The target was a vinculin-binding site-containing domain-containing protein.

Target sequence: MFVSSLQLDEGTSPEPEGSFVDYQTTMVKYSKAIAVTAQEMMTKSVTCPEELGCLASQVTTDYSQLALQGRLAAHTAEPEEIGFQIKTGVQELGHGCIFLVQKAGALQITPSDSYTKRELIECARTVTEKVLDCRRGLPSQ

Starting antibody Fv, with heavy and light chains each numbered sequentially: VH: QVQLVQSGAEVKKPGSSVKVSCKASGGTFRRAFIHWVRQAPGQGLEWIGRIIPGLDKTNYNQKFKGRATITADKSTSTAYMELSSLRSEDTAVYYCARYDPGYLGALAYWGQGTLVTVSS VL: QIQLTQSPSSLSASVGDRVTITCSASSSSKSFYWYQQKPGKAPKAWIYYASNLLSGVPSRFSGSGSGTDYTLTISSLQPEDFATYYCQQRGKTTSTFGGGTKVEIK

Modelled complex:
Amino acid sequence: MFVSSLQLDEGTSPEPEGSFVDYQTTMVKYSKAIAVTAQEMMTKSVTCPEELGCLASQVTTDYSQLALQGRLAAHTAEPEEIGFQIKTGVQELGHGCIFLVQKAGALQITPSDSYTKRELIECARTVTEKVLDCRRGLPSQ
Amino acid sequence: QVQLVQSGAEVKKPGSSVKVSCKASGGTFRRAFIHWVRQAPGQGLEWIGRIIPGLDKTNYNQKFKGRATITADKSTSTAYMELSSLRSEDTAVYYCARYDPGYLGALAYWGQGTLVTVSS
Amino acid sequence: QIQLTQSPSSLSASVGDRVTITCSASSSSKSFYWYQQKPGKAPKAWIYYASNLLSGVPSRFSGSGSGTDYTLTISSLQPEDFATYYCQQRGKTTSTFGGGTKVEIK
Repeated sequence: MFVSSLQLDEGTSPEPEGSFVDYQTTMVKYSKAIAVTAQEMMTKSVTCPEELGCLASQVTTDYSQLALQGRLAAHTAEPEEIGFQIKTGVQELGHGCIFLVQKAGALQITPSDSYTKRELIECARTVTEKVLDCRRGLPSQ
Repeated sequence: QVQLVQSGAEVKKPGSSVKVSCKASGGTFRRAFIHWVRQAPGQGLEWIGRIIPGLDKTNYNQKFKGRATITADKSTSTAYMELSSLRSEDTAVYYCARYDPGYLGALAYWGQGTLVTVSS
Repeated sequence: QIQLTQSPSSLSASVGDRVTITCSASSSSKSFYWYQQKPGKAPKAWIYYASNLLSGVPSRFSGSGSGTDYTLTISSLQPEDFATYYCQQRGKTTSTFGGGTKVEIK
């Protein structure tokens, strides 16, 4: 099961050791990895559906790291508006990743189903849009 | 396109109150963070406070705490700033401003300003 | 209580000059912004997060700084750059503006 939401309770956490920039940079790194994997899943859904299980596992792993870094970035963000923006972006990306992984699983059961392939491709496009949203306003590095 | 349109100029007597409105269009008002900033004639910018309309959460410059009240009406996408116990030094142009998510907290959108004149 | 000391309060310069404006904060934060304001108009956001230009800001502008000391630099002043510039530092829930620097034609 995905970690589909970021914990928003900041009241009891100790102050993180890293900096906001480090957490945000690492979050962006994982978001780019997810976008690359989502693009590959669109291609493999047509050419090699048996690889979708591995790719879905990569999305799940990368999202777990992204959510951790996003939580740390949101906690350390100044001003507070940036923290809320990050939390929203991470959560929306998580929902996209859940649907993408679900369609990958469905297609592995019925690899020739053209409707499920179309749904997977649409989920992958949604994930790519949510990745771009997570990178909004960040300096080029 | 985000736009902020403010209410018109006001002339007030010392001791009275003023309530300035700021109607937002474009973007999602529930997710907006609306700031109030004033500028006395010939002077610099002074932050008054901020509201997060979706959470009904406000924060104020300590200088104005007790006199300034910032509110929002989500049904009309309008924020308000009320300043009570007015004095002549409260004569200023009052601005509302909103950040753009693409600029990491910069106040990218400003209303046209509302001149409030406090005189006897 | 964040305090910002902006200097100079005004300066006179000629077209083509390199101009540097400084802002010193009482506490360290990279949540630091610059605004340009022309007479009779609302401020315009100019530089965000210390060193990043907003869209449409000419590349002759730059921002730099770390810790408590930040600068805005105009590499070659143009006629449209004569304005008042304000720094701003934002904490978690708070905000403070500097006193402003008026850049005037010599």

All structures and binding outcomes described here were predicted by computation, not measured.

## Round 1: light R90→S

With light R90→S in CDR-L3, predicted affinity for the target stayed about level with that of the starting design, the initial baseline. The arginine had rested against target P79 and formed a salt bridge with target E81. Serine kept the proline contact and gave up the charge pair. That bridge appeared dispensable, perhaps because heavy H35 and heavy R50 already supplied polar partners for the same glutamate. The baseline was unchanged.

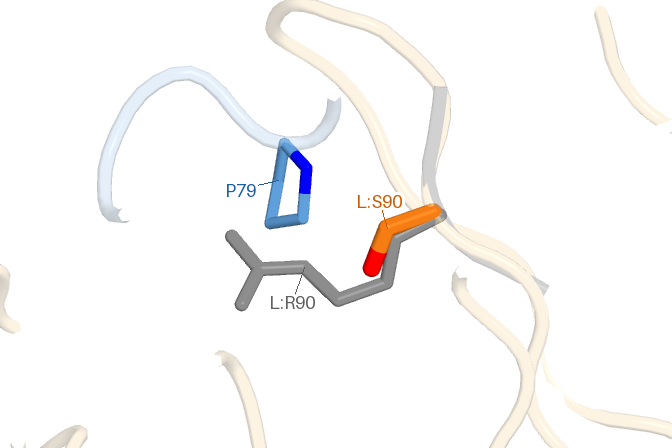
Light R90→S beside target P79, with the old binder laid onto the new pose, the old side chain in gray, the new one in orange and the target in blue. Here and below, any dashes link polar atoms that lie close in one sampled model; the text goes by what most predictions agree on, which may be fewer bonds.

## Round 2: heavy F33→K

As a result of heavy F33→K in CDR-H1, modelled affinity fell sharply. The phenylalanine had lain against target E81 and F84, whereas the lysine variant could not be placed reliably on the target. A lysine might seem a natural partner for that glutamate, but it may instead have forced a charge against the target's aromatic ring, in a region already served by positively charged heavy R50. The substitution was dropped.

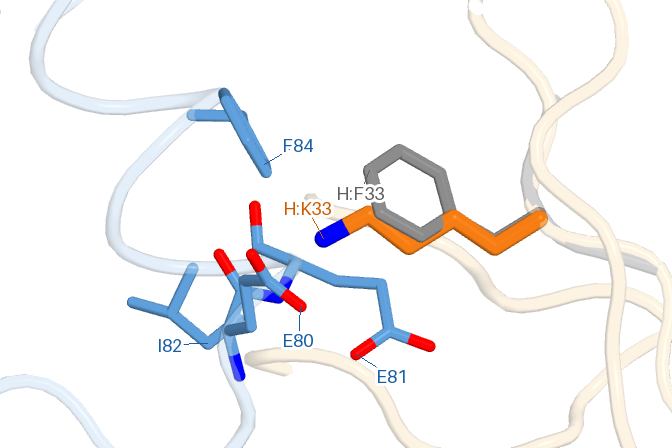
Heavy F33→K laid onto the earlier design's pose, with target E80, E81, I82 and F84.

## Round 3: light K92→N

In terms of predicted binding, light K92→N in CDR-L3 was a large step backward from the baseline. The lysine had hydrogen-bonded to the backbone of target H75 and A77, while its own backbone paired with that of target E80. With asparagine, no dependable binding arrangement emerged. The shorter, neutral side chain probably could not reach the same backbone carbonyls, which may have loosened this part of the interface. Lysine stayed.

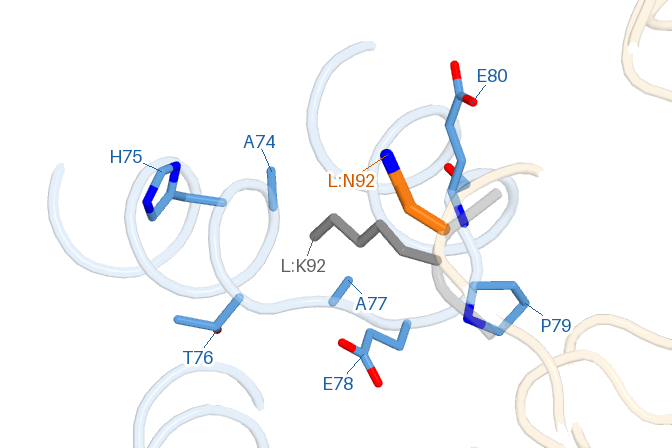
Light K92→N alongside the target stretch from A74 to E80.

## Round 4: heavy G105→R

Heavy G105→R in CDR-H3 seemed to hurt binding in the prediction. The glycine had only grazed target P79 and I82, and the position of the arginine variant on the target was uncertain. A long, charged side chain was plausibly a poor fit beside these nonpolar residues, where glycine had needed almost no room. The starting design remained the baseline.

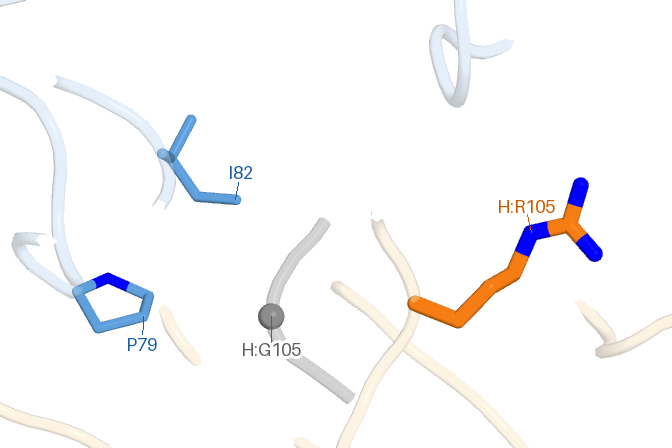
Heavy G105→R laid onto the earlier design's pose, near target P79 and I82.

## Round 5: light S31→W

Applied to this binder, light S31→W in CDR-L1 was predicted to be beneficial for binding. Serine had touched target E78 and hydrogen-bonded to its backbone. Tryptophan instead spread across target F20, A77, P79 and I82, and covering this nonpolar patch with a broad ring was the likely source of the gain.

The binder also shifted. Heavy Y99 gained a hydrogen bond to the backbone of target E81, heavy L104 moved from target I82 to F20, and light Y49 reached target V21. Hydrogen bonds were lost between the heavy P101 backbone and target Q85, and between light K92 and the backbone of target H75. This variant became the baseline.

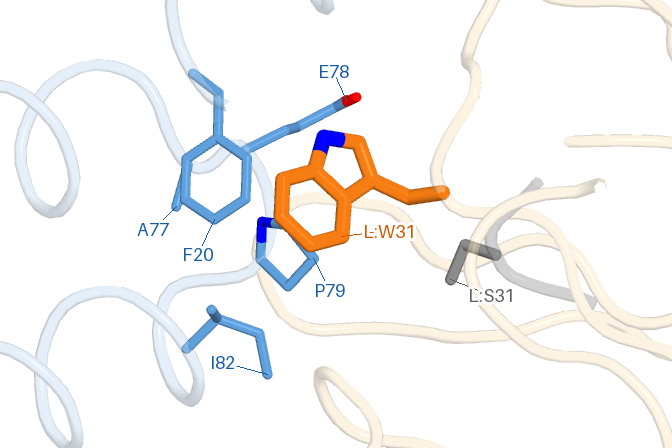
Light S31→W among target F20, A77, E78, P79 and I82.

## Round 6: light S29→K and light W31→S

With light S29→K and light W31→S together in CDR-L1, affinity was expected to decrease. Light K29 replaced a hydrogen bond to target E78 with a salt bridge and close packing, but light S31 only brushed target E78 and P79. The binder shifted again: heavy L104 left target F20 for I82 and L138, heavy P101 regained its bond to target Q85, and light Y49 lost target V21.

The new charge pair apparently did not make up for the missing ring, although the lysine was never tested alone. Neither substitution was kept.

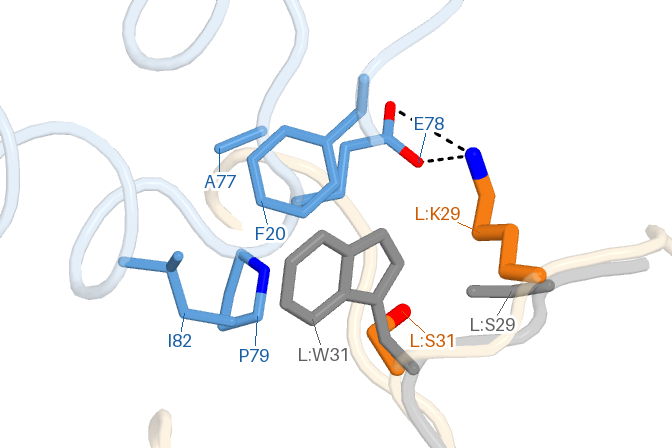
Light W31→S and light S29→K, with target F20, A77, E78, P79 and I82.

## Round 7: light W31→M

Following light W31→M, computed affinity dropped steeply. The tryptophan's contacts with target F20, A77, P79 and I82 gave way to a complex that could not be modelled with confidence. Since both serine and methionine fared worse here, hydrophobicity alone seemed insufficient, and the patch probably favored the breadth and rigidity of the indole ring. The baseline retained tryptophan.

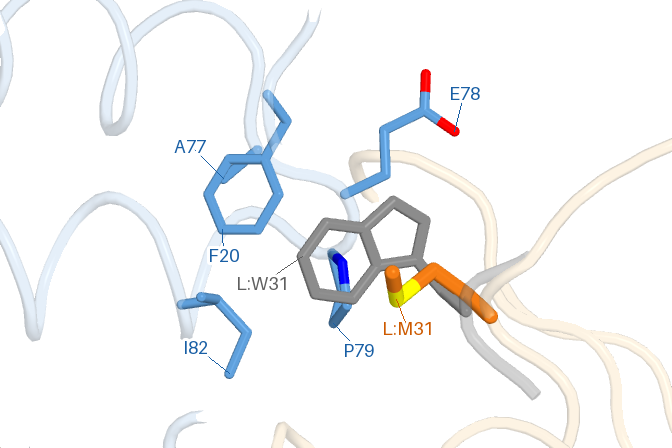
Light W31→M shown with target F20, A77, E78, P79 and I82.

## Round 8: light S51→N and light N52→Y

For predicted binding, light S51→N with light N52→Y in CDR-L2 was neither a gain nor a loss. Light position 51 made no consistent contact with either side chain. Light N52 had touched target P139 and hydrogen-bonded to the backbone of target S140, while tyrosine lay against target L138 and P139 without that bond. Heavy G102 and light Y48 both gained hydrogen bonds to the backbone of target G137. These exchanges may have offset one another, and the pair was not carried forward.

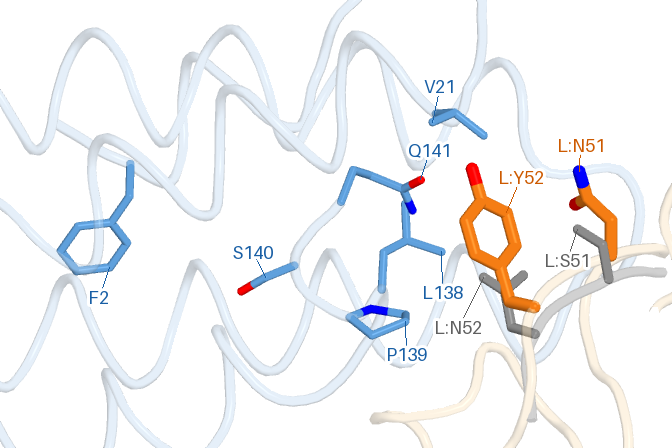
Light N52→Y and light S51→N, with target F2, V21 and L138 through Q141.

## Round 9: light T93→Y

Light T93→Y in CDR-L3 looked binding-neutral as modelled. Threonine had only skimmed target E80, and tyrosine made fuller contact with it. Elsewhere, heavy G102 gained a backbone hydrogen bond with target G137, while heavy Y99 lost its bond to the backbone of target E81. Extra surface against a glutamate seemed to offer little, and the baseline stood.

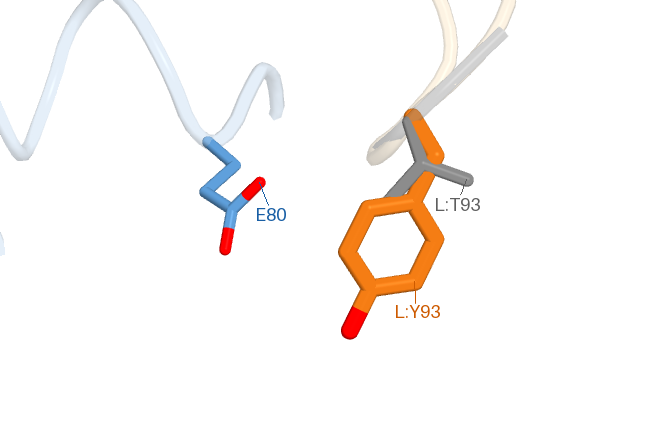
Light T93→Y next to target E80.

## Round 10: heavy Y99→T and light R90→L

Applied together, heavy Y99→T in CDR-H3 and light R90→L in CDR-L3 were predicted to benefit binding. The tyrosine had pressed against target E81 and Q85, hydrogen-bonding to both, whereas threonine made only marginal contact with them. Leucine gave up the arginine's salt bridge to target E81 and settled against target P79. Heavy I52 also gained contact with target F84, and light Y48 bonded to the backbone of target G137.

Leucine may have suited the nonpolar surface around the proline, and smaller side chains may have let the binder seat better. Neither substitution was tested alone, so the credit belonged to the pair. Both entered the baseline.

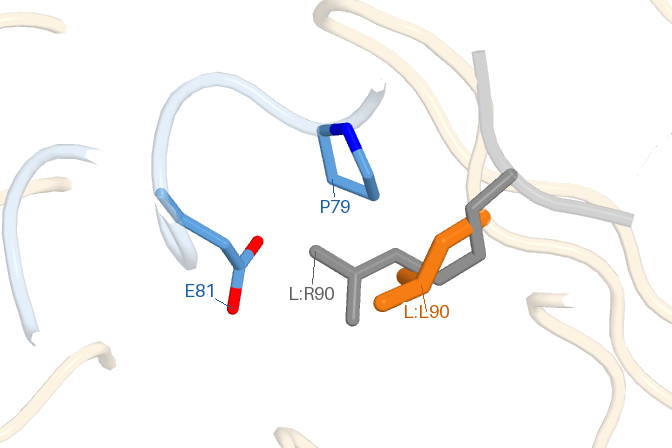
Light R90→L beside target P79 and E81.

## Round 11: heavy G102→L

With heavy G102→L in CDR-H3, affinity for the target was predicted to decline. Glycine had sat just within reach of target D133. Leucine leaned on target R136 and made a backbone-to-backbone hydrogen bond with target G137, but light K30 lost contact with target E17 and light N52 with target P139. The local gains may have cost loop flexibility or disturbed the seating of the light chain. Glycine was retained.

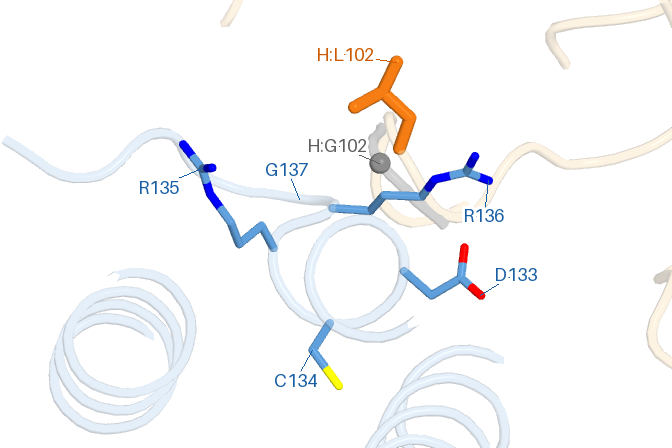
Heavy G102→L along target D133 through G137.

## Round 12: heavy P101→Q and heavy G102→L

As a result of heavy P101→Q combined with heavy G102→L, modelled affinity decreased. Glutamine preserved the proline's contact with target Q85 and added target R136. Leucine again traded a faint contact with target D133 for the backbone bond to target G137, and light K30 again lost target E17. Given the previous round, leucine was the likelier cause, and glutamine did not rescue it. Both were set aside.

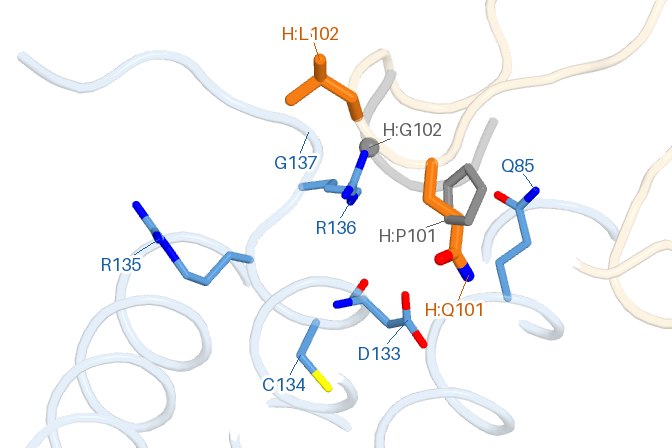
Heavy G102→L and heavy P101→Q, with target Q85 and D133 through G137.

## Round 13: heavy F33→T

In terms of computed binding, heavy F33→T was an improvement over the baseline. Phenylalanine had contacted target E81, F84 and Q85, while threonine touched only E81, so the contacts alone did not explain the gain. A compact, uncharged residue may have relieved crowding where the long, charged lysine of round 2 could not, although the two were tried in different backgrounds. Threonine joined the baseline.

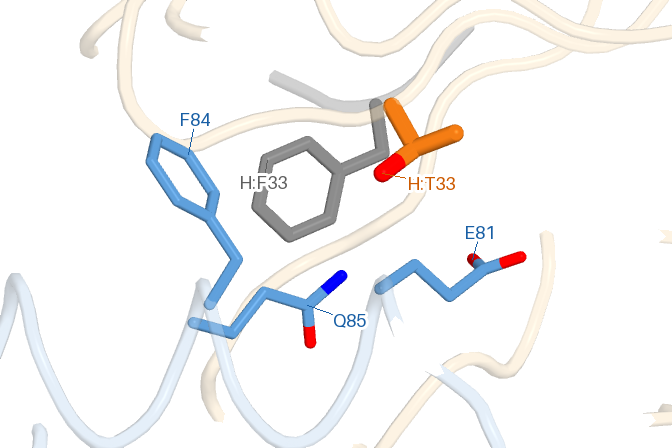
Heavy F33→T facing target E81, F84 and Q85.

## Round 14: heavy Y103→N

Heavy Y103→N in CDR-H3 seemed to make little difference to predicted binding. Tyrosine and asparagine each made only glancing contact with target R136, suggesting that the ring had contributed little to the interface. The baseline kept tyrosine.

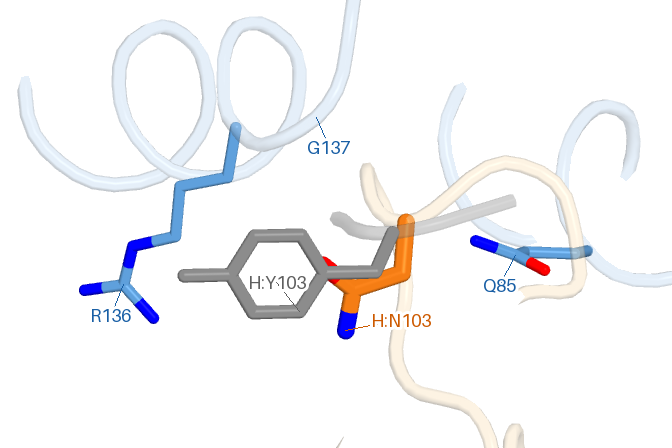
Heavy Y103→N, with target Q85, R136 and G137.

## Round 15: light T93→R

On this baseline, light T93→R was predicted to be neutral for binding. Threonine by now sat against target E80, and arginine kept that contact while adding a salt bridge. The glutamate already had a partner in heavy K57, which may explain why another positive charge brought no clear benefit. The substitution was not adopted.

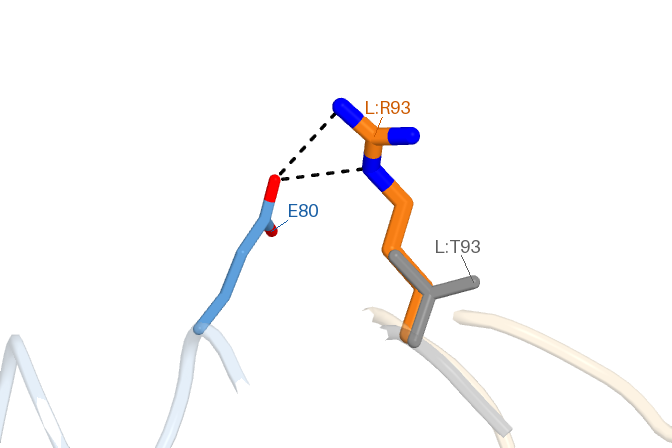
Light T93→R next to target E80.

## Round 16: light K30→R

With light K30→R in CDR-L1, affinity was expected to stay put. Neither side chain held a persistent contact with the target, and the positive charge was conserved. Heavy Y103 picked up a contact with target G137, to no evident effect. The baseline was left as it was.

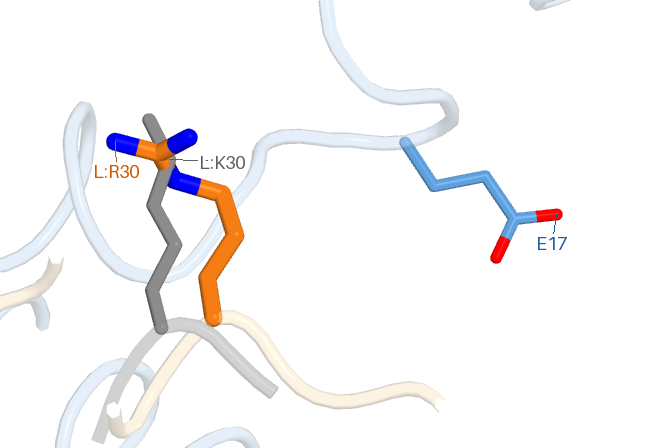
Light K30→R shown with target E17.

## The overall best design and the target's preferences

The round 13 variant ranked highest, with predicted binding far better than that of the start. It carried heavy F33→T, heavy Y99→T, light S31→W and light R90→L.

Final sequences: VH: QVQLVQSGAEVKKPGSSVKVSCKASGGTFRRATIHWVRQAPGQGLEWIGRIIPGLDKTNYNQKFKGRATITADKSTSTAYMELSSLRSEDTAVYYCARTDPGYLGALAYWGQGTLVTVSS VL: QIQLTQSPSSLSASVGDRVTITCSASSSSKWFYWYQQKPGKAPKAWIYYASNLLSGVPSRFSGSGSGTDYTLTISSLQPEDFATYYCQQLGKTTSTFGGGTKVEIK

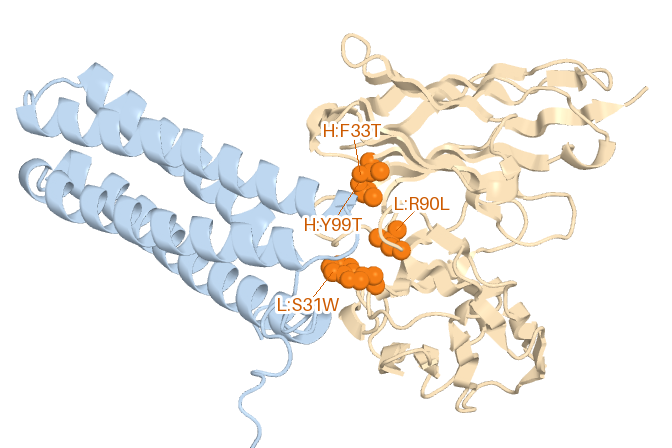
The whole final complex, with the target in pale blue, the binder in pale orange and the side chains that differ from the start as orange spheres.

The predictions favored broad nonpolar coverage of target F20, A77, P79 and I82. Tryptophan was the best residue tried at light 31, with light L90 sharing that patch. Heavy L104 and light Y49 extended the coverage toward target L138, while heavy I52 and L55 covered target F84.

The favored design met the target's acidic residues with basic or hydrogen-bonding side chains: heavy H35 and R50 at target E81, heavy K57 at target E80, and heavy R31 at target E92 and D133. Light Y48 bonded to the backbone of target R136 and G137. None of these positions was varied, so their importance was inferred from modelled contacts alone. Among the positions tested, the predictions preferred lysine at light 92, a small, neutral threonine at heavy 33, and glycine at heavy 102 and 105. Threonine at heavy 99, which hydrogen-bonded to target Q85 in the final design, was favored in combination with light L90.

The predictions argued against serine or methionine at light 31, asparagine at light 92, lysine at heavy 33, and bulky replacements for the CDR-H3 glycines. Extra bulk or charge at light 93 brought no predicted gain, and an added salt bridge was not in itself a sign of a better design.